# Antibody Fv variants against a FeoA-like domain

An arginine on a strand of the target, a ferrous iron transporter FeoA-like domain-containing protein from Methanosarcinaceae, lies within reach of both chains of the antibody Fv examined here. All structures, and every gain, loss or neutral effect, are computed estimates rather than measurements.

Target: MIAENSHLSLNPSLKTTTLSSMEPKKAGKISHLETKNTGILQKLIAMGILPGMPVTLLRRSPSYLFEVDQTRYAVDREIANHIYVSY

Starting design: VH: EVQLVQSGAEVKKPGASVKVSCKASGYIDESDRFHWVRQAPGQGLEWIGGIYFVTGNTFYRRKFQGRVTMTADTSTSTVYMELSSLRSEDTAVYYCARGEYDDDELKEYWGQGTLVTVSS VL: DVQVTQSPSSLSASVGDRVTITCRSSQSLNDEYLFNGLSWYLHKPGKAPQLLIYEVSNRASGVPDRFSGSGSGTDFTLTISSLQPEDFATYYCQQSIKSPITFGQGTKVEIK

Numbering is sequential along each chain and follows no antibody scheme. Binder residues are marked heavy or light; all others belong to the target. The starting design is the current lead until a variant replaces it.

Trial 1. Heavy D104W and light E55Y replace a CDR-H3 aspartate that grazes Leu58 and a CDR-L2 glutamate salt-bridged to Arg59. Binding-wise, the variant is predicted to be impaired. The tryptophan lies against Leu58, Leu65 and Arg72, and the tyrosine hydrogen-bonds to Arg59. The added packing may not repay the lost charge pair.

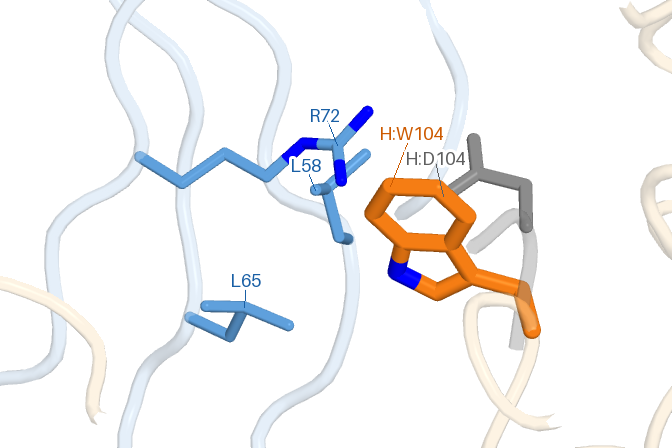
Heavy D104W with Leu58, Leu65 and Arg72, showing the old side chain in gray, the new in orange and target residues in blue. Each close-up shows one of several predicted models, with close polar atoms joined by dashes; a bond that most other predictions lack is treated as absent in the text.

Trial 2. Heavy G99T alters a CDR-H3 glycine with no lasting contact, and light E32G a CDR-L1 glutamate that brushes Lys43 and Ala74. Computed against the current lead, the outcome is flat for binding. The threonine stays uninvolved and the new glycine skims Lys43 and Met47. Light Asp31 loses its salt bridge to Lys43, which suggests that this pair is dispensable.

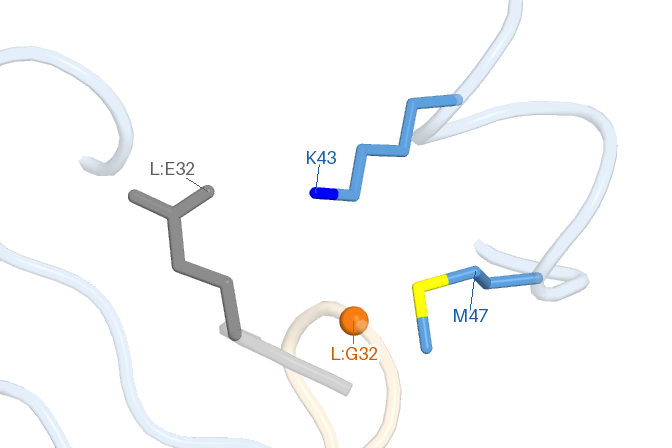
Light E32G with Lys43 and Met47.

Trial 3. Heavy S31R and light L34D change a CDR-H1 serine resting on Lys25 and a CDR-L1 leucine against Met47 and Tyr73. The variant is dropped, as it is predicted to bind worse. The arginine reaches Pro24 and Lys25, but the aspartate only grazes Ala74. A carboxylate probably suits the leucine's nonpolar patch poorly.

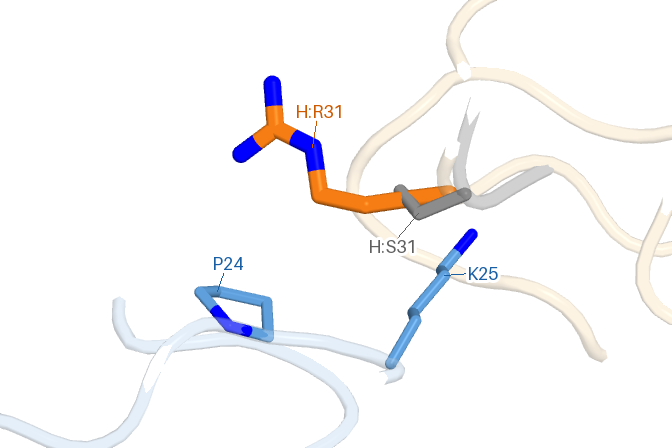
Heavy S31R with Pro24 and Lys25, the old binder overlaid on the new pose.

Trial 4. Light L34R and F35Y replace that leucine and its neighbor, a phenylalanine that contacts Leu65, Arg72 and Tyr73 and shares a backbone hydrogen bond with Arg72. Swap these in and the Fv ends up a far weaker predicted binder. No reliable pose emerges, so new contacts are unknown. Added polarity may be costly on this surface.

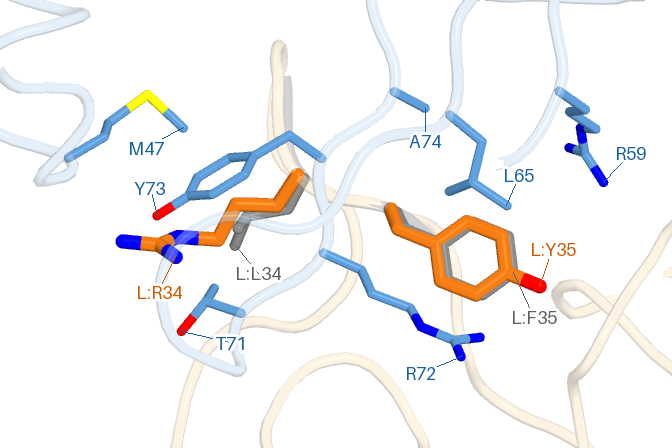
Light F35Y and L34R with Met47, Arg59, Leu65, Arg72 and Tyr73.

Trial 5. Heavy D103H replaces a CDR-H3 aspartate salt-bridged to Arg59, and light I97V trims a CDR-L3 isoleucine whose backbone pairs with that of Arg72. For these edits, predicted binding is higher, and both carry forward. The histidine merely brushes Arg59, and the valine Thr71 and Arg72. These sparser contacts do not explain the gain.

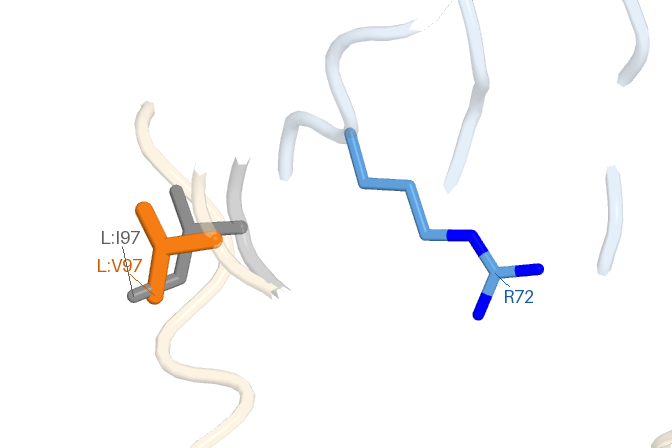
Light I97V with Arg72.

Trial 6. Heavy S31A and light S99A remove two hydroxyls. The heavy serine now contacts Lys25 and Thr56 and pairs backbones with Lys25; the light one, in CDR-L3, hydrogen-bonds to Gln70. Of the current lead and the variant, neither is the better predicted binder. The alanines stay against Lys25 and Gln70 respectively, the latter with a backbone hydrogen bond, so neither hydroxyl appears essential.

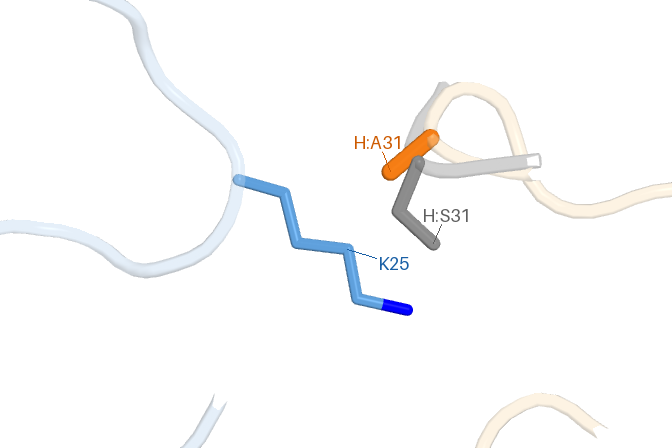
Heavy S31A with Lys25, the old binder overlaid on the new pose.

Trial 7. Heavy Y52G removes a CDR-H2 tyrosine that leans on Glu67 and hydrogen-bonds to it and the Asp69 backbone. Light L34I reshapes the leucine on Met47 and Tyr73. Binding-wise, the modelled variant is impaired. The isoleucine keeps both partners while the glycine holds none, making the missing tyrosine the likelier cause.

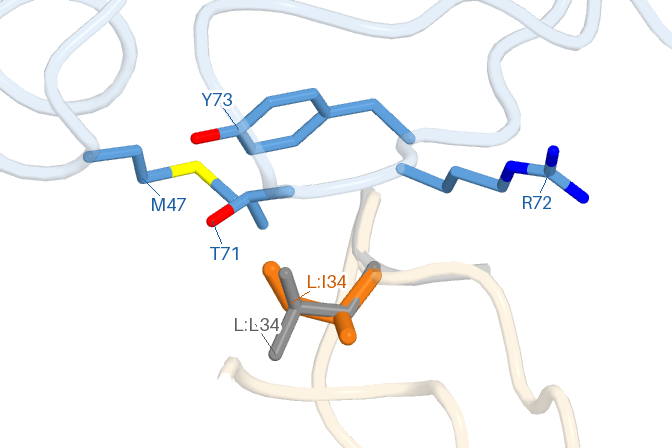
Light L34I with Met47, Thr71, Arg72 and Tyr73.

Trial 8. Heavy S31W enlarges the serine on Lys25 and Thr56. Light Y33V shrinks a CDR-L1 tyrosine that nestles among Lys43, Leu44, Met47, Val75 and Ile79 and pairs backbones with Ala74. Computed against the current lead, the outcome is strongly negative for binding. The Fv cannot be placed with confidence. Valine is probably too short for this largely hydrophobic site, though the tryptophan may also interfere.

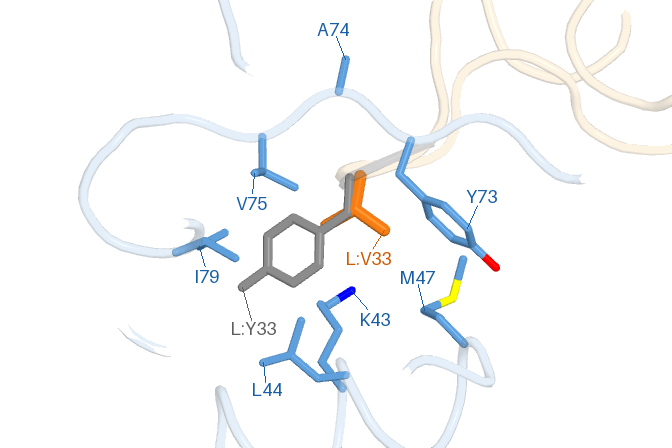
Light Y33V with Lys43, Leu44, Met47, Val75 and Ile79.

Trial 9. Heavy D29Y and S31M change two CDR-H1 residues touching Lys25, the serine also reaching Thr56. The variant is dropped for worse predicted binding. The tyrosine finds no stable partner, and the methionine keeps the packing but not the backbone bond to Lys25. Heavy Glu30 also releases Lys26 and Ala27, suggesting a poorly seated loop.

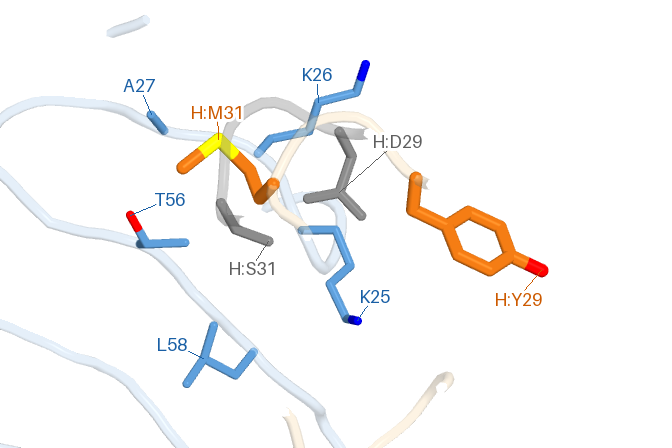
Heavy S31M and D29Y with Lys25, Lys26, Ala27, Thr56 and Leu58.

Trial 10. Heavy S31W, at the serine on Lys25 and Thr56, accompanies light F35M, at the ring on Leu65, Arg72 and Tyr73. Swap these in and the Fv is expected to bind far more weakly. The tryptophan adds Leu58 and Arg72, the methionine moves to Ala74 and Asp76, and heavy Glu30 loses Lys26 and Ala27. Either the missing ring or the bulk in CDR-H1 could be responsible.

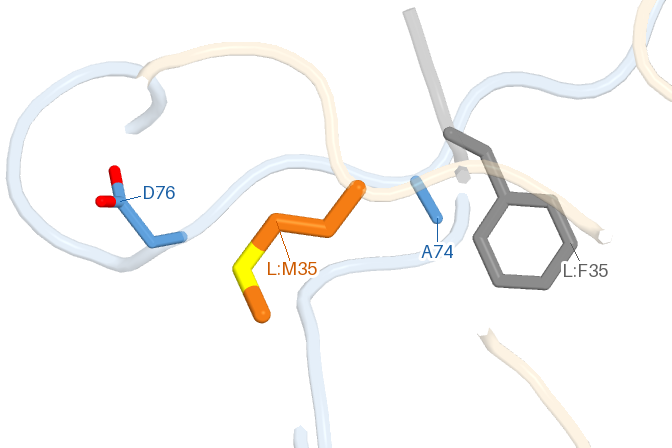
Light F35M with Ala74 and Asp76, the old binder overlaid on the new pose.

Trial 11. Heavy D104F replaces an aspartate now skimming Arg59, Ser61 and Pro62, and light D31W a CDR-L1 aspartate currently without a steady partner. For these edits, predicted binding is far lower. The phenylalanine meets Leu58, the tryptophan engages nothing, and some CDR-H1 and CDR-H2 packing disappears. Removing negative charge near a lysine- and arginine-rich surface may contribute.

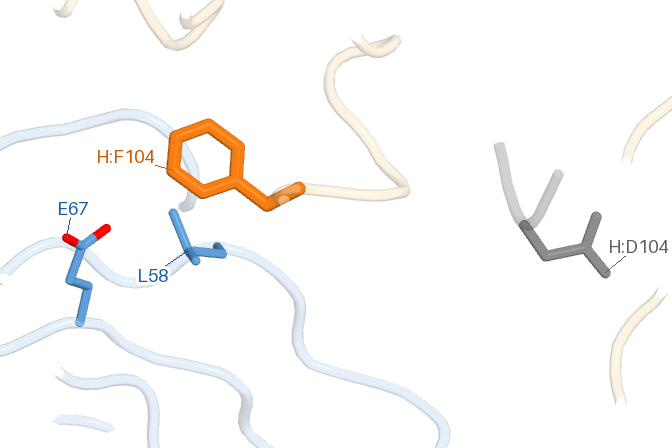
Heavy D104F with Leu58 and Glu67, the old binder overlaid on the new pose.

Trial 12. Heavy Y101D and H103I alter CDR-H3, where the tyrosine covers Arg59 and Leu65 and bonds to Lys25 through its backbone, and the histidine brushes Arg59. Of the current lead and the variant, neither is predicted to bind better. The isoleucine remains peripheral, while the aspartate forms a salt bridge with Lys25 that may offset the lost packing.

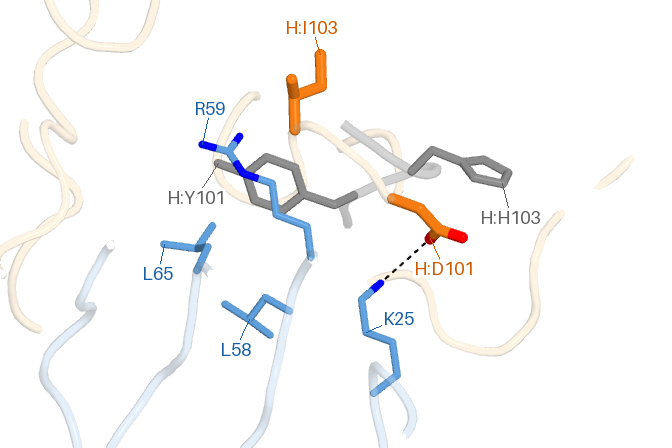
Heavy Y101D and H103I with Lys25, Leu58, Arg59 and Leu65.

Trial 13. Heavy D29F changes the aspartate against Lys25, and light F35W the phenylalanine against Leu65, Arg72 and Tyr73. Binding-wise, the variant is predicted to be improved, and it becomes the current lead. Both positions keep their partners, and the backbone bond to Arg72 survives. The larger side chains may cover the same surfaces more fully, although their contributions cannot be separated.

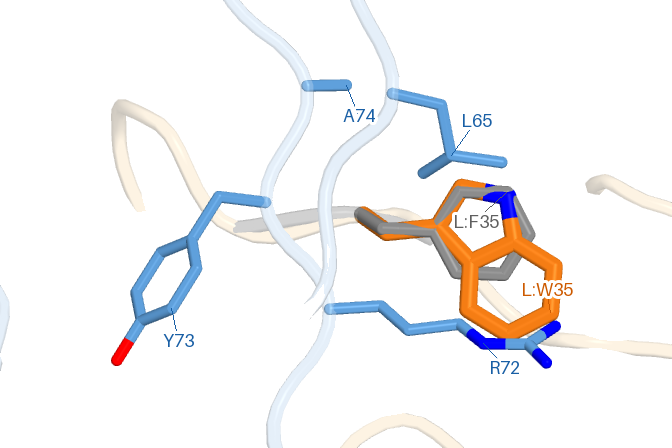
Light F35W with Leu65, Arg72, Tyr73 and Ala74.

Trial 14. Heavy E30M replaces a CDR-H1 glutamate that lies along Lys26 and Ala27 and hydrogen-bonds to the Lys25 and Ala27 backbones. Heavy D104G removes the aspartate near Arg59, Ser61 and Pro62. Computed against the current lead, the outcome is strongly negative for binding. The pose is too uncertain to read. Lost hydrogen bonding, lost charge or a more flexible CDR-H3 could each play a part.

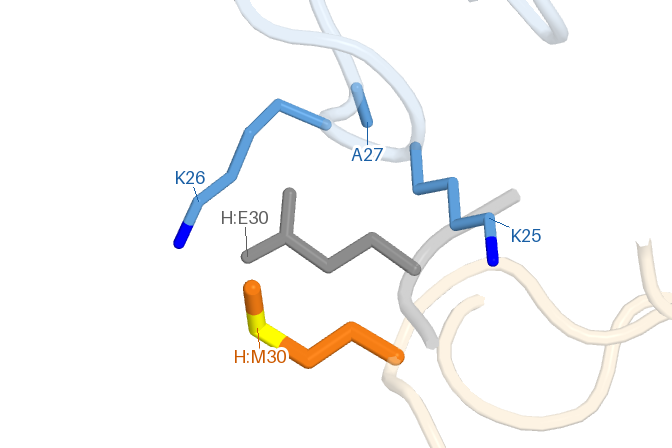
Heavy E30M with Lys25, Lys26 and Ala27, the variant overlaid on the earlier pose.

Trial 15. Light Y33M and E55W replace the tyrosine among Lys43, Leu44, Met47, Val75 and Ile79 and the glutamate paired with Arg59. The variant is dropped, with far worse predicted binding. No dependable pose results. Methionine may fill the tyrosine's site poorly, and tryptophan cannot supply the salt bridge.

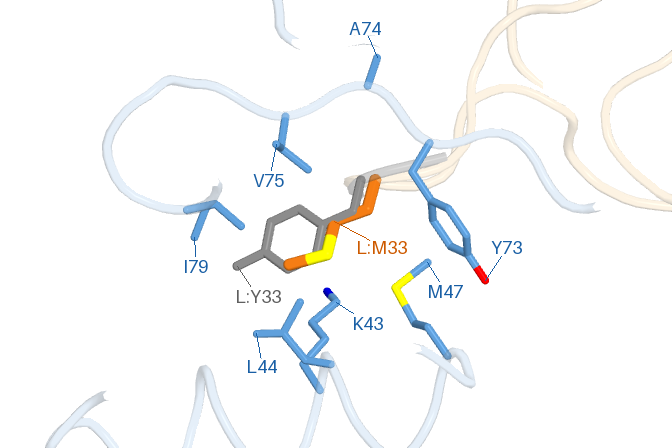
Light Y33M with Lys43, Leu44, Met47, Val75 and Ile79.

Trial 16. Heavy E30Y and light L34I change the glutamate along Lys25 to Ala27 and the leucine on Met47 and Tyr73. Swap these in and the Fv ends up a weaker predicted binder. The pose shifts, and although the isoleucine keeps its partners, the tyrosine disengages and heavy Phe29 and heavy Ser31 lose contacts. The glutamate plausibly anchors CDR-H1.

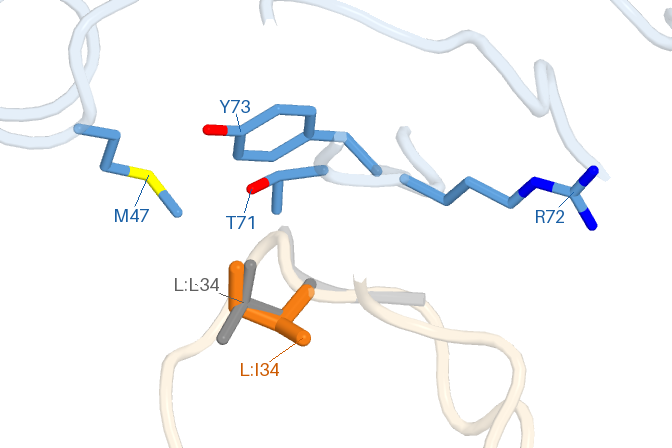
Light L34I with Met47, Thr71, Arg72 and Tyr73.

Trial 17. Heavy E30T and D104H replace the same glutamate and the aspartate skimming Arg59, Ser61 and Pro62. For these edits, computed binding is far lower. The threonine only grazes Lys25 and the histidine Arg59, while heavy Tyr101 loses its hold on both. Both heavy loops appear to loosen.

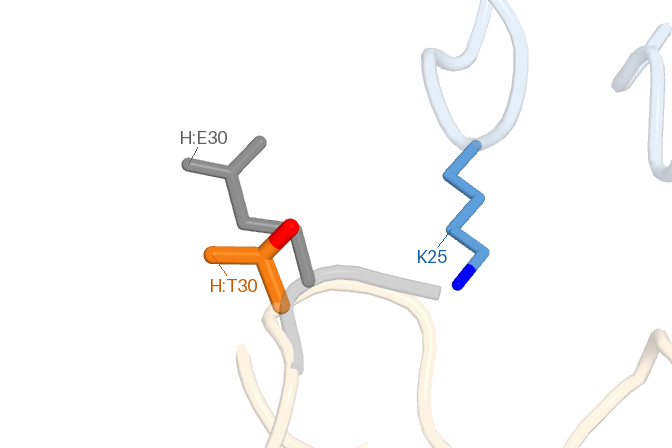
Heavy E30T with Lys25, the old binder overlaid on the new pose.

Trial 18. Heavy R33T replaces a CDR-H1 arginine that is salt-bridged to Glu67 and close to Arg72. Light I101Y replaces a CDR-L3 isoleucine with no lasting contact. Of the current lead and the variant, the better predicted binder is the variant, and both edits are kept. The threonine just brushes Arg72, while the tyrosine lies against it and hydrogen-bonds to Glu67 and the Gln70 backbone. Together they may relieve repulsion between the arginines while still giving Glu67 a partner.

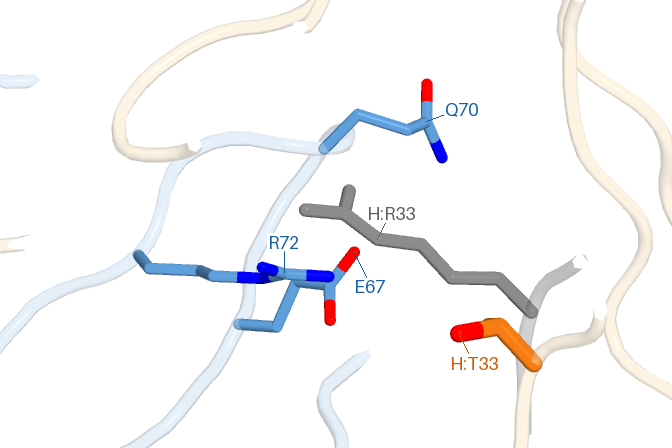
Heavy R33T with Glu67, Gln70 and Arg72.

The overall best design carries heavy D29F, R33T and D103H with light F35W, I97V and I101Y. It is predicted to bind far better than the start, through a confidently modelled interface.

Final design: VH: EVQLVQSGAEVKKPGASVKVSCKASGYIFESDTFHWVRQAPGQGLEWIGGIYFVTGNTFYRRKFQGRVTMTADTSTSTVYMELSSLRSEDTAVYYCARGEYDHDELKEYWGQGTLVTVSS VL: DVQVTQSPSSLSASVGDRVTITCRSSQSLNDEYLWNGLSWYLHKPGKAPQLLIYEVSNRASGVPDRFSGSGSGTDFTLTISSLQPEDFATYYCQQSVKSPYTFGQGTKVEIK

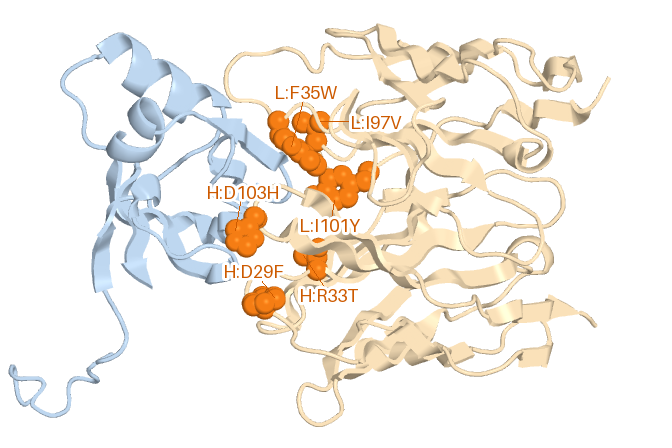
The final complex, with the target pale blue, the binder pale orange and side chains that differ from the start as orange spheres.

The predictions favor a hydrophobic CDR-L1, with tyrosine at light 33 among Leu44, Met47, Val75 and Ile79, leucine at light 34, and a large aromatic at light 35 over Leu65, Arg72 and Tyr73. Backbone hydrogen bonds from the light chain to Gln70, Arg72 and Ala74 accompany this packing. Around Glu67 and Arg72, they favor tyrosines at heavy 52 and light 101 with a small neutral residue at heavy 33. Along Lys25 to Ala27, they favor phenylalanine at heavy 29, glutamate at heavy 30 and serine or alanine at heavy 31. Near Arg59, they favor keeping light Glu55 and heavy Asp104, despite the latter's faint contacts, whereas heavy 103 needs no acid.

Because every trial pairs its edits, each single-position preference remains an inference. The changes to avoid, by these predictions, are charge at light 34, loss of the rings at light 33, light 35 or heavy 52, bulk at heavy 31, and removal of the acids at heavy 30, heavy 104 or light 55.